Q: Which surface of the target does this nanobody cover?

A: It covers a mostly helical face of a RapH N-terminal domain-containing protein from Bacillus altitudinis, where hydrophobic side chains lie beside an acidic loop. All structures and binding effects here are computed predictions, not laboratory measurements.

Q: Here is the target: MASIPSPVVAIKINEWYKHIKRFNVKEAQKLREEVRKEINVMEEDEQAVLYFQLMEFRHQLMTDYVQPSKEPLEKSDYLKAIEGQGKKMSAIILF

And the starting nanobody, numbered sequentially rather than by an antibody scheme: EVQLVESGGGLVQAGGSLRLSCVASGIRLHVHLIAWYRQPPGNERDWVATILLRNTEYADSVKGRFTVSRDNAKNTLYLQMNSLEPEDTATYYCWDNVTRIWGQGTLVTVSS

A model of the two together, with the target as the first chain:
Amino acid sequence: MASIPSPVVAIKINEWYKHIKRFNVKEAQKLREEVRKEINVMEEDEQAVLYFQLMEFRHQLMTDYVQPSKEPLEKSDYLKAIEGQGKKMSAIILF
Amino acid sequence: EVQLVESGGGLVQAGGSLRLSCVASGIRLHVHLIAWYRQPPGNERDWVATILLRNTEYADSVKGRFTVSRDNAKNTLYLQMNSLEPEDTATYYCWDNVTRIWGQGTLVTVSS
């Protein structure tokens, strides 16, 4: 079975981000579920994985605003873990 | 269905070593941010370590003693714990950031 090209997944992540920014929760959730499946079968691309992790973090912030819960990782612990991936990813996460 | 299963806990003397495993199903660990946490008896859960891709981060209390590694073929995460101290006694959990799912935990007891 052929892997999914990473640019195809990246384009879908861009659409997911558009819905997050607009607070279109239902559409964001639909795309999130699609990307979650595709990332598991995507060709190796570390930048696409980090982009996915950024959008997953942003999506969780959106949902925590609507329905706050105690997180197993505090925001600072999560950002610390991501920041170790390099300066480029640290800048992306902070957006 | 996503599932995380920890194992490898047990009783060990201070100064000893243990290796914990976290076996995942339903996700590809390589593309997820996975963390180890521990909960000492009667205390709150503490962050221990995190891995994403090739990057690892550690809590100050375990740096130099604990090492996280991943076997992508077995979809398994490891926590190698060396120079164990009684303060390391806790139930150890792995956690997946995408699904927010915890494993059931594995108990580590370090006797002095």

With that as the baseline, what do the binder mutations R54→S in CDR2 and V98→I in CDR3 do?

A: Predicted affinity is about the same, so neither is kept. Serine gives up a salt bridge to target E46, while isoleucine preserves valine's contacts with target R36, F52 and E56.

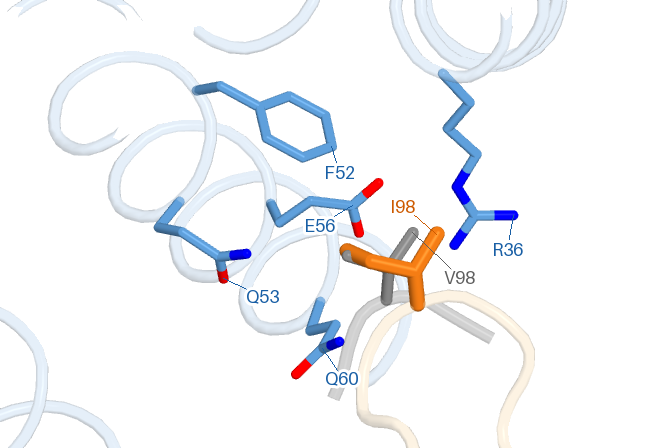
V98→I beside target R36, F52 and E56, with the old side chain gray, the new one orange and target residues blue. In every panel, a dashed line is a polar contact in that particular model; some don't hold up in repeat predictions, and the text doesn't count them.

Q: What about L52→F in CDR2 with R100→N in CDR3?

A: This variant underperforms in silico. Binder L52 sits against target L50, Q53 and Q85, and R100 hydrogen-bonds to target Q60. The variant cannot be placed reliably, so its contacts offer no explanation.

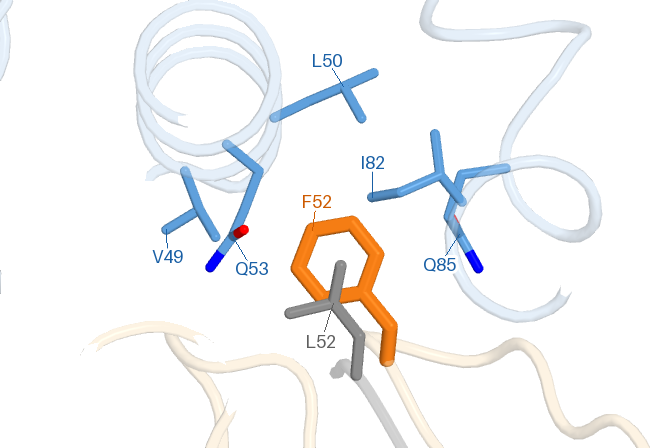
L52→F near target L50, Q53 and Q85.

Q: And R54→K with V98→D?

A: It is a poorer predicted binder. Its placement is also uncertain, though aspartate plausibly suits valine's site badly, between the target's aromatic F52 and acidic E56.

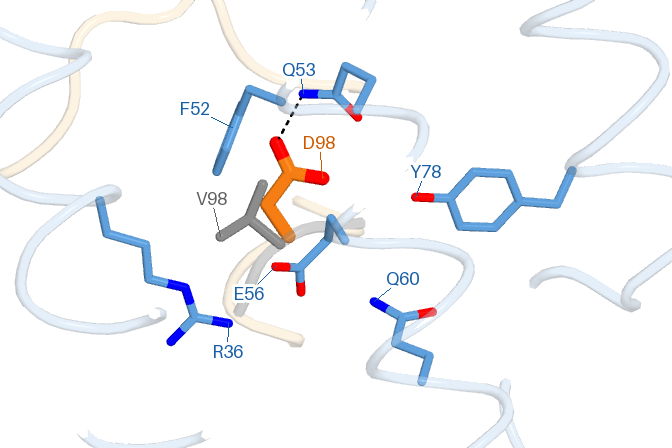
V98→D near target R36, F52 and E56.

Q: In CDR1, how do H30→Y and L33→I fare?

A: Predicted affinity is higher, and both enter the baseline. Histidine's hydrogen bond to target E44 gives way to a larger ring that lies against E44 and V49, plus a bond to the D45 backbone. Binder residue 33 keeps target A81 and trades I82 for Q53. Either mutation could be responsible.

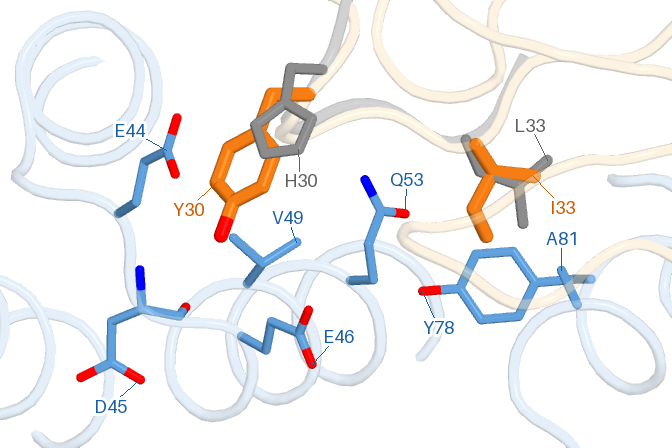
H30→Y and L33→I with target E44, D45, V49, Q53 and A81.

Q: What does V31→N, also in CDR1, do alone?

A: It outperforms the baseline in silico and is carried forward. Valine touches target I39 and V49; asparagine stays against I39 and hydrogen-bonds to its backbone. That bond, impossible for valine's side chain, probably contributes to the gain. Binder R28 also gains a salt bridge to target E44.

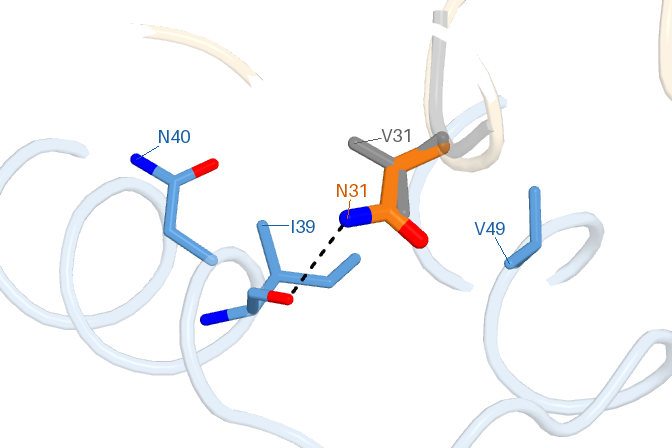
V31→N beside target I39, N40 and V49.

Q: How about N31→I with I33→A?

A: The pair is inferior by the score. Isoleucine reaches target N40 and F52 but loses the bond to I39, while the small alanine retains little of residue 33's packing against target Q53, Y78 and A81. Both losses may matter.

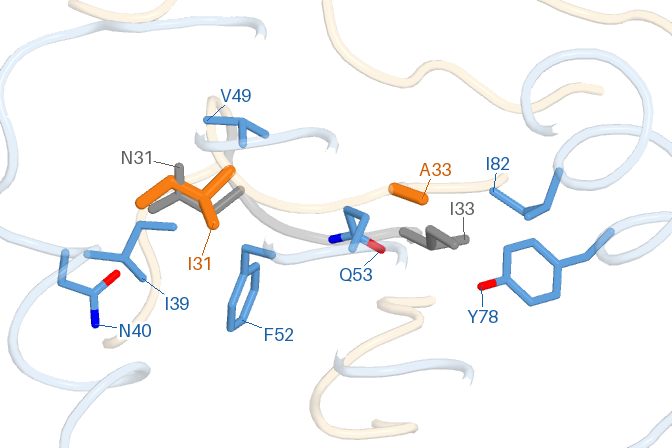
N31→I and I33→A with target I39, F52, Q53 and Y78.

Q: And Y30→V with N31→H?

A: Predicted affinity is far lower. Histidine preserves the bond to the target's I39 backbone, but valine finds no lasting contact where tyrosine meets target E44 and V49. The missing ring is the likelier cause, though it is not isolated.

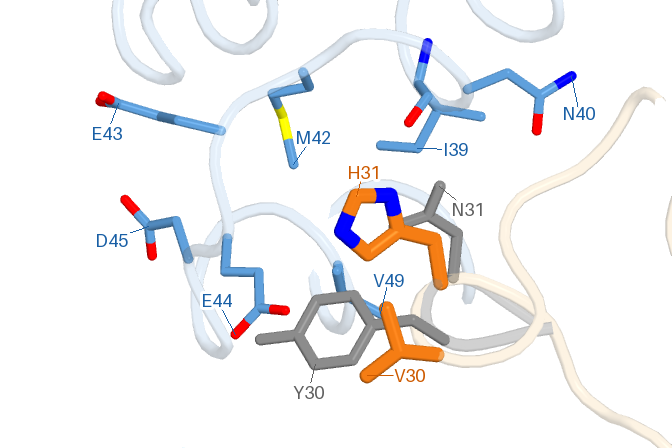
Y30→V and N31→H near target I39, E44 and V49.

Q: What happens with Y30→F and, in CDR2, L53→V?

A: The variant is level by the score, and the baseline stays. Phenylalanine still covers target E44 and V49, suggesting that the ring matters more than its hydroxyl. Valine keeps leucine's contacts with target E46, V49 and L50.

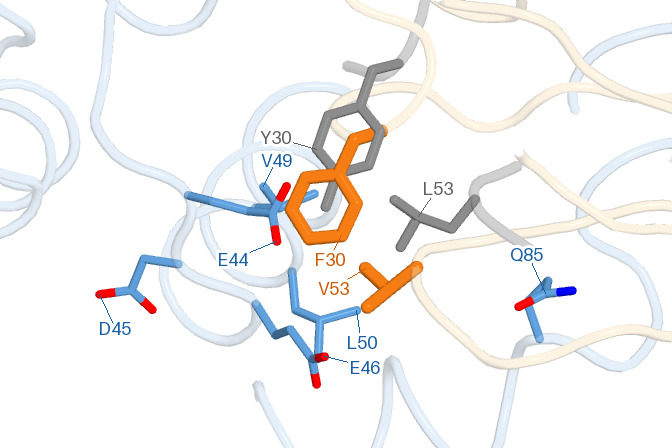
Y30→F and L53→V with target E44, E46, V49 and L50.

Q: In CDR3, what about N97→I and R100→H?

A: Predicted affinity hardly moves, so neither is adopted. Binder residue 97 exchanges a hydrogen bond to target Q53 for packing against D77 and Y78, while histidine only grazes target Q60, arginine's bonding partner. Gains and losses may cancel.

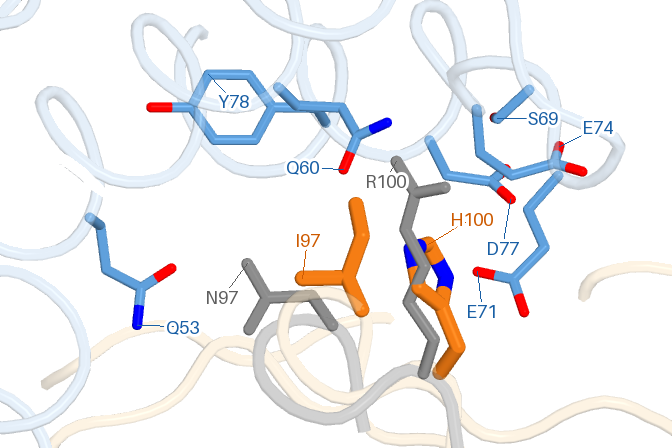
N97→I and R100→H near target Q53, Q60, D77 and Y78.

Q: How does N55→H in CDR2 do with V98→T?

A: This variant is superior by the score and becomes the baseline. Threonine resembles valine in shape and still meets target F52 and E56, but its hydroxyl allows a hydrogen bond to Q53. Histidine rests against target G84, replacing asparagine's bond to Q85. Their contributions cannot be separated.

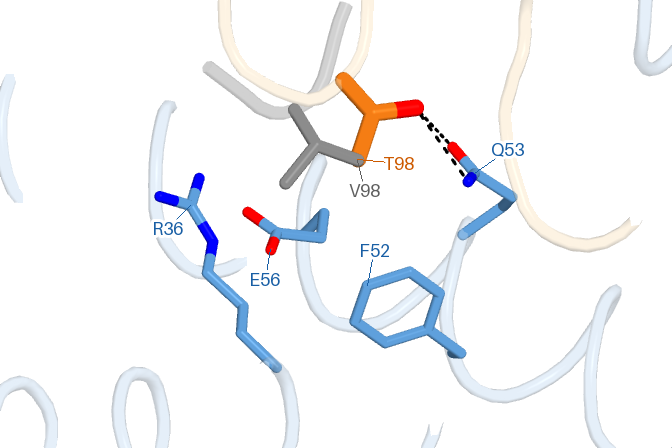
V98→T among target R36, F52, Q53 and E56.

Q: What follows from N31→L and I33→M?

A: The result is a far poorer predicted binder. Leucine loses the bond to the target's I39 backbone. Methionine contacts only target Y78, whereas the branched isoleucine also meets Q53, D77 and A81, so both sites appear to fit less well.

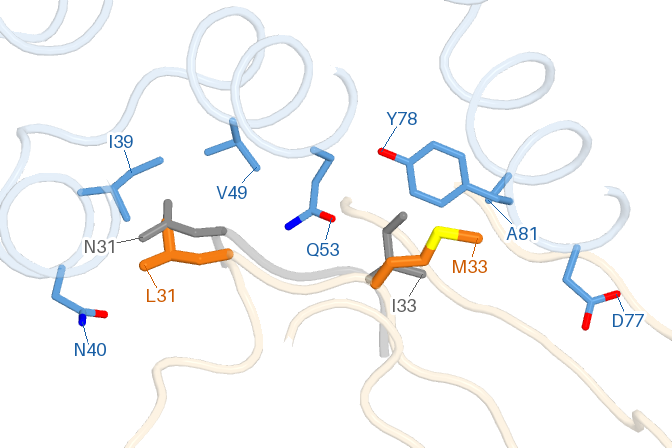
N31→L and I33→M with target I39, Q53, D77, Y78 and A81.

Q: And G26→Y in CDR1 with R100→K?

A: They roughly tie with the baseline in silico and are not kept. Binder residue 26 bonds to target N40 through its backbone, which tyrosine also does. Lysine, like arginine in this baseline, merely brushes target Q60 and E74.

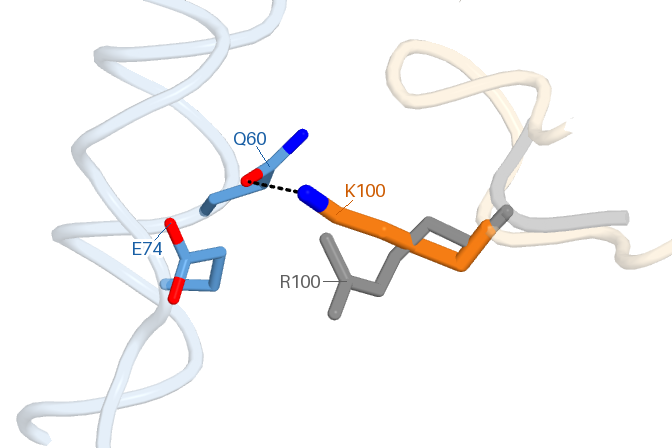
R100→K near target Q60 and E74.

Q: What about Y30→K with R54→D?

A: Predicted affinity is lower. Lysine forms salt bridges with target E44 and E46 but gives up the ring's packing. Aspartate replaces arginine's attraction to target E46 with a like charge, probably adding repulsion.

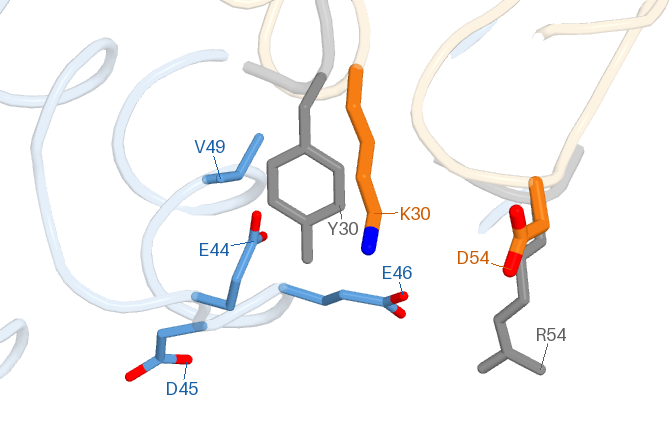
Y30→K and R54→D beside target E44, E46 and V49.

Q: How does the reversion N31→V fare alone?

A: It underperforms in silico. Valine retains contact with target I39 and V49, and its backbone still bonds to Q53, but the bond to I39 disappears. This supports a role for asparagine's amide beyond filling space.

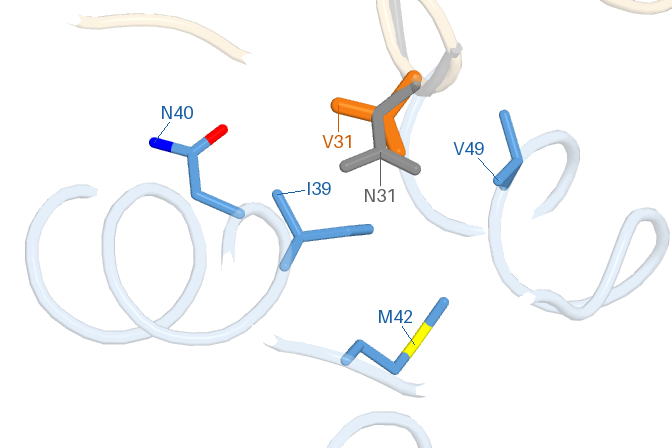
N31→V beside target I39, N40 and V49.

Q: And R54→H with T98→R?

A: That variant is far inferior by the score. It has no dependable modelled arrangement, so the cause is unclear. Arginine may be too large for threonine's site beside target R36 and F52, and histidine is unlikely to sustain the salt bridge to target E46.

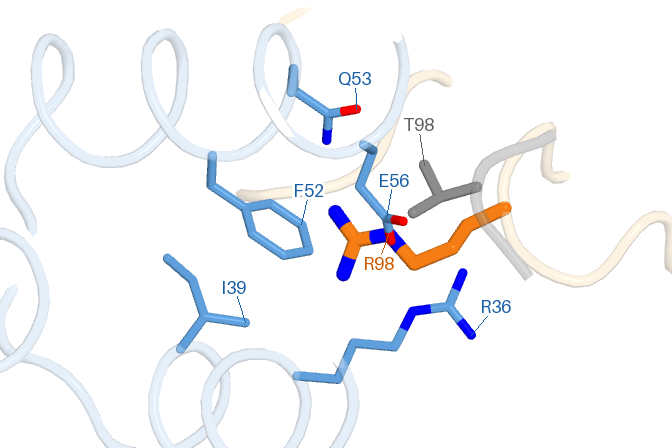
T98→R near target R36, F52, Q53 and E56.

Q: What do Y30→R and L53→F do?

A: They underperform by a wide margin in silico. Arginine forms a salt bridge with target E44 but loses tyrosine's contacts with V49 and D45. Phenylalanine keeps leucine's partners and adds target Q85. Charge pairing may be a poor substitute for the ring at binder position 30, though extra bulk at 53 could also hurt.

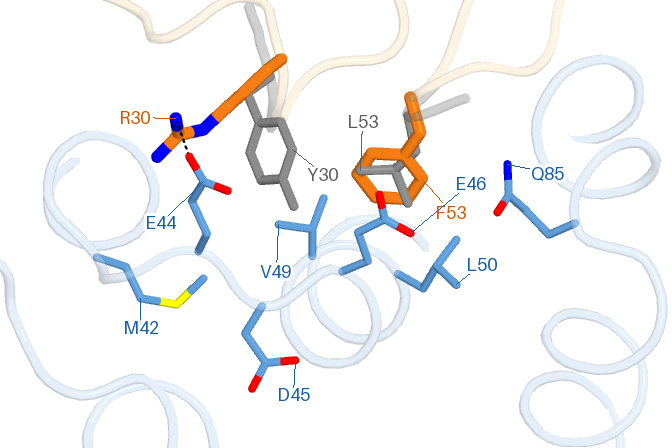
Y30→R and L53→F with target E44, D45, V49, L50 and Q85.

Q: How about N31→I with R54→S?

A: It is a poorer predicted binder. Isoleucine loses the bond to target I39, and serine loses the salt bridge to target E46. Since R54→S is tolerated alongside V98→I, suspicion falls mainly on binder position 31.

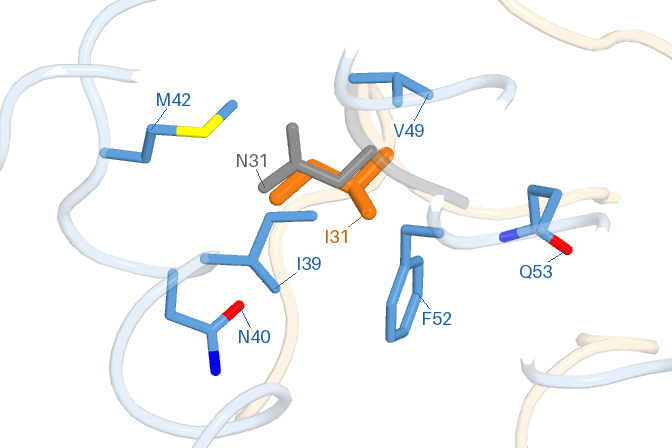
N31→I near target I39, V49 and F52.

Q: Which design comes out best overall?

A: The one carrying H30→Y, V31→N, L33→I, N55→H and V98→T. Its predicted affinity is far higher than the starting design's, and its interface is modelled with confidence.

Its sequence is: EVQLVESGGGLVQAGGSLRLSCVASGIRLYNHIIAWYRQPPGNERDWVATILLRHTEYADSVKGRFTVSRDNAKNTLYLQMNSLEPEDTATYYCWDNTTRIWGQGTLVTVSS

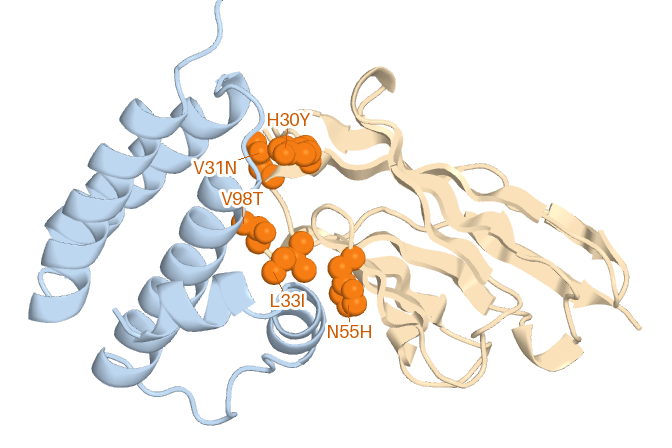
The final complex, with the target pale blue, the binder pale orange and side chains that differ from the start as orange spheres.

Q: So what does this target want from a binder?

A: In CDR1, the predictions favor an aromatic ring at 30 against target E44 and V49, asparagine at 31 bonding to the target's I39 backbone, and isoleucine at 33 spanning target Q53, Y78 and A81. Position 31 has the clearest evidence, because it changes alone in both directions.

Elsewhere, the favored design has a small side chain at 98, threonine, bonding to target Q53, and histidine at 55 beside target G84. Binder leucines 52 and 53 supply packing, while binder R28 and R54 pair with target E44 and E46, although R54 seems replaceable by serine. Binder positions 26, 97 and 100 tolerate some change.

The predictions argue against purely aliphatic residues at 31. With less certainty, since these mutations come in pairs, they also disfavor valine or a positive charge at 30, alanine or methionine at 33, phenylalanine at 52 or 53, an acid at 54, and either charge at 98.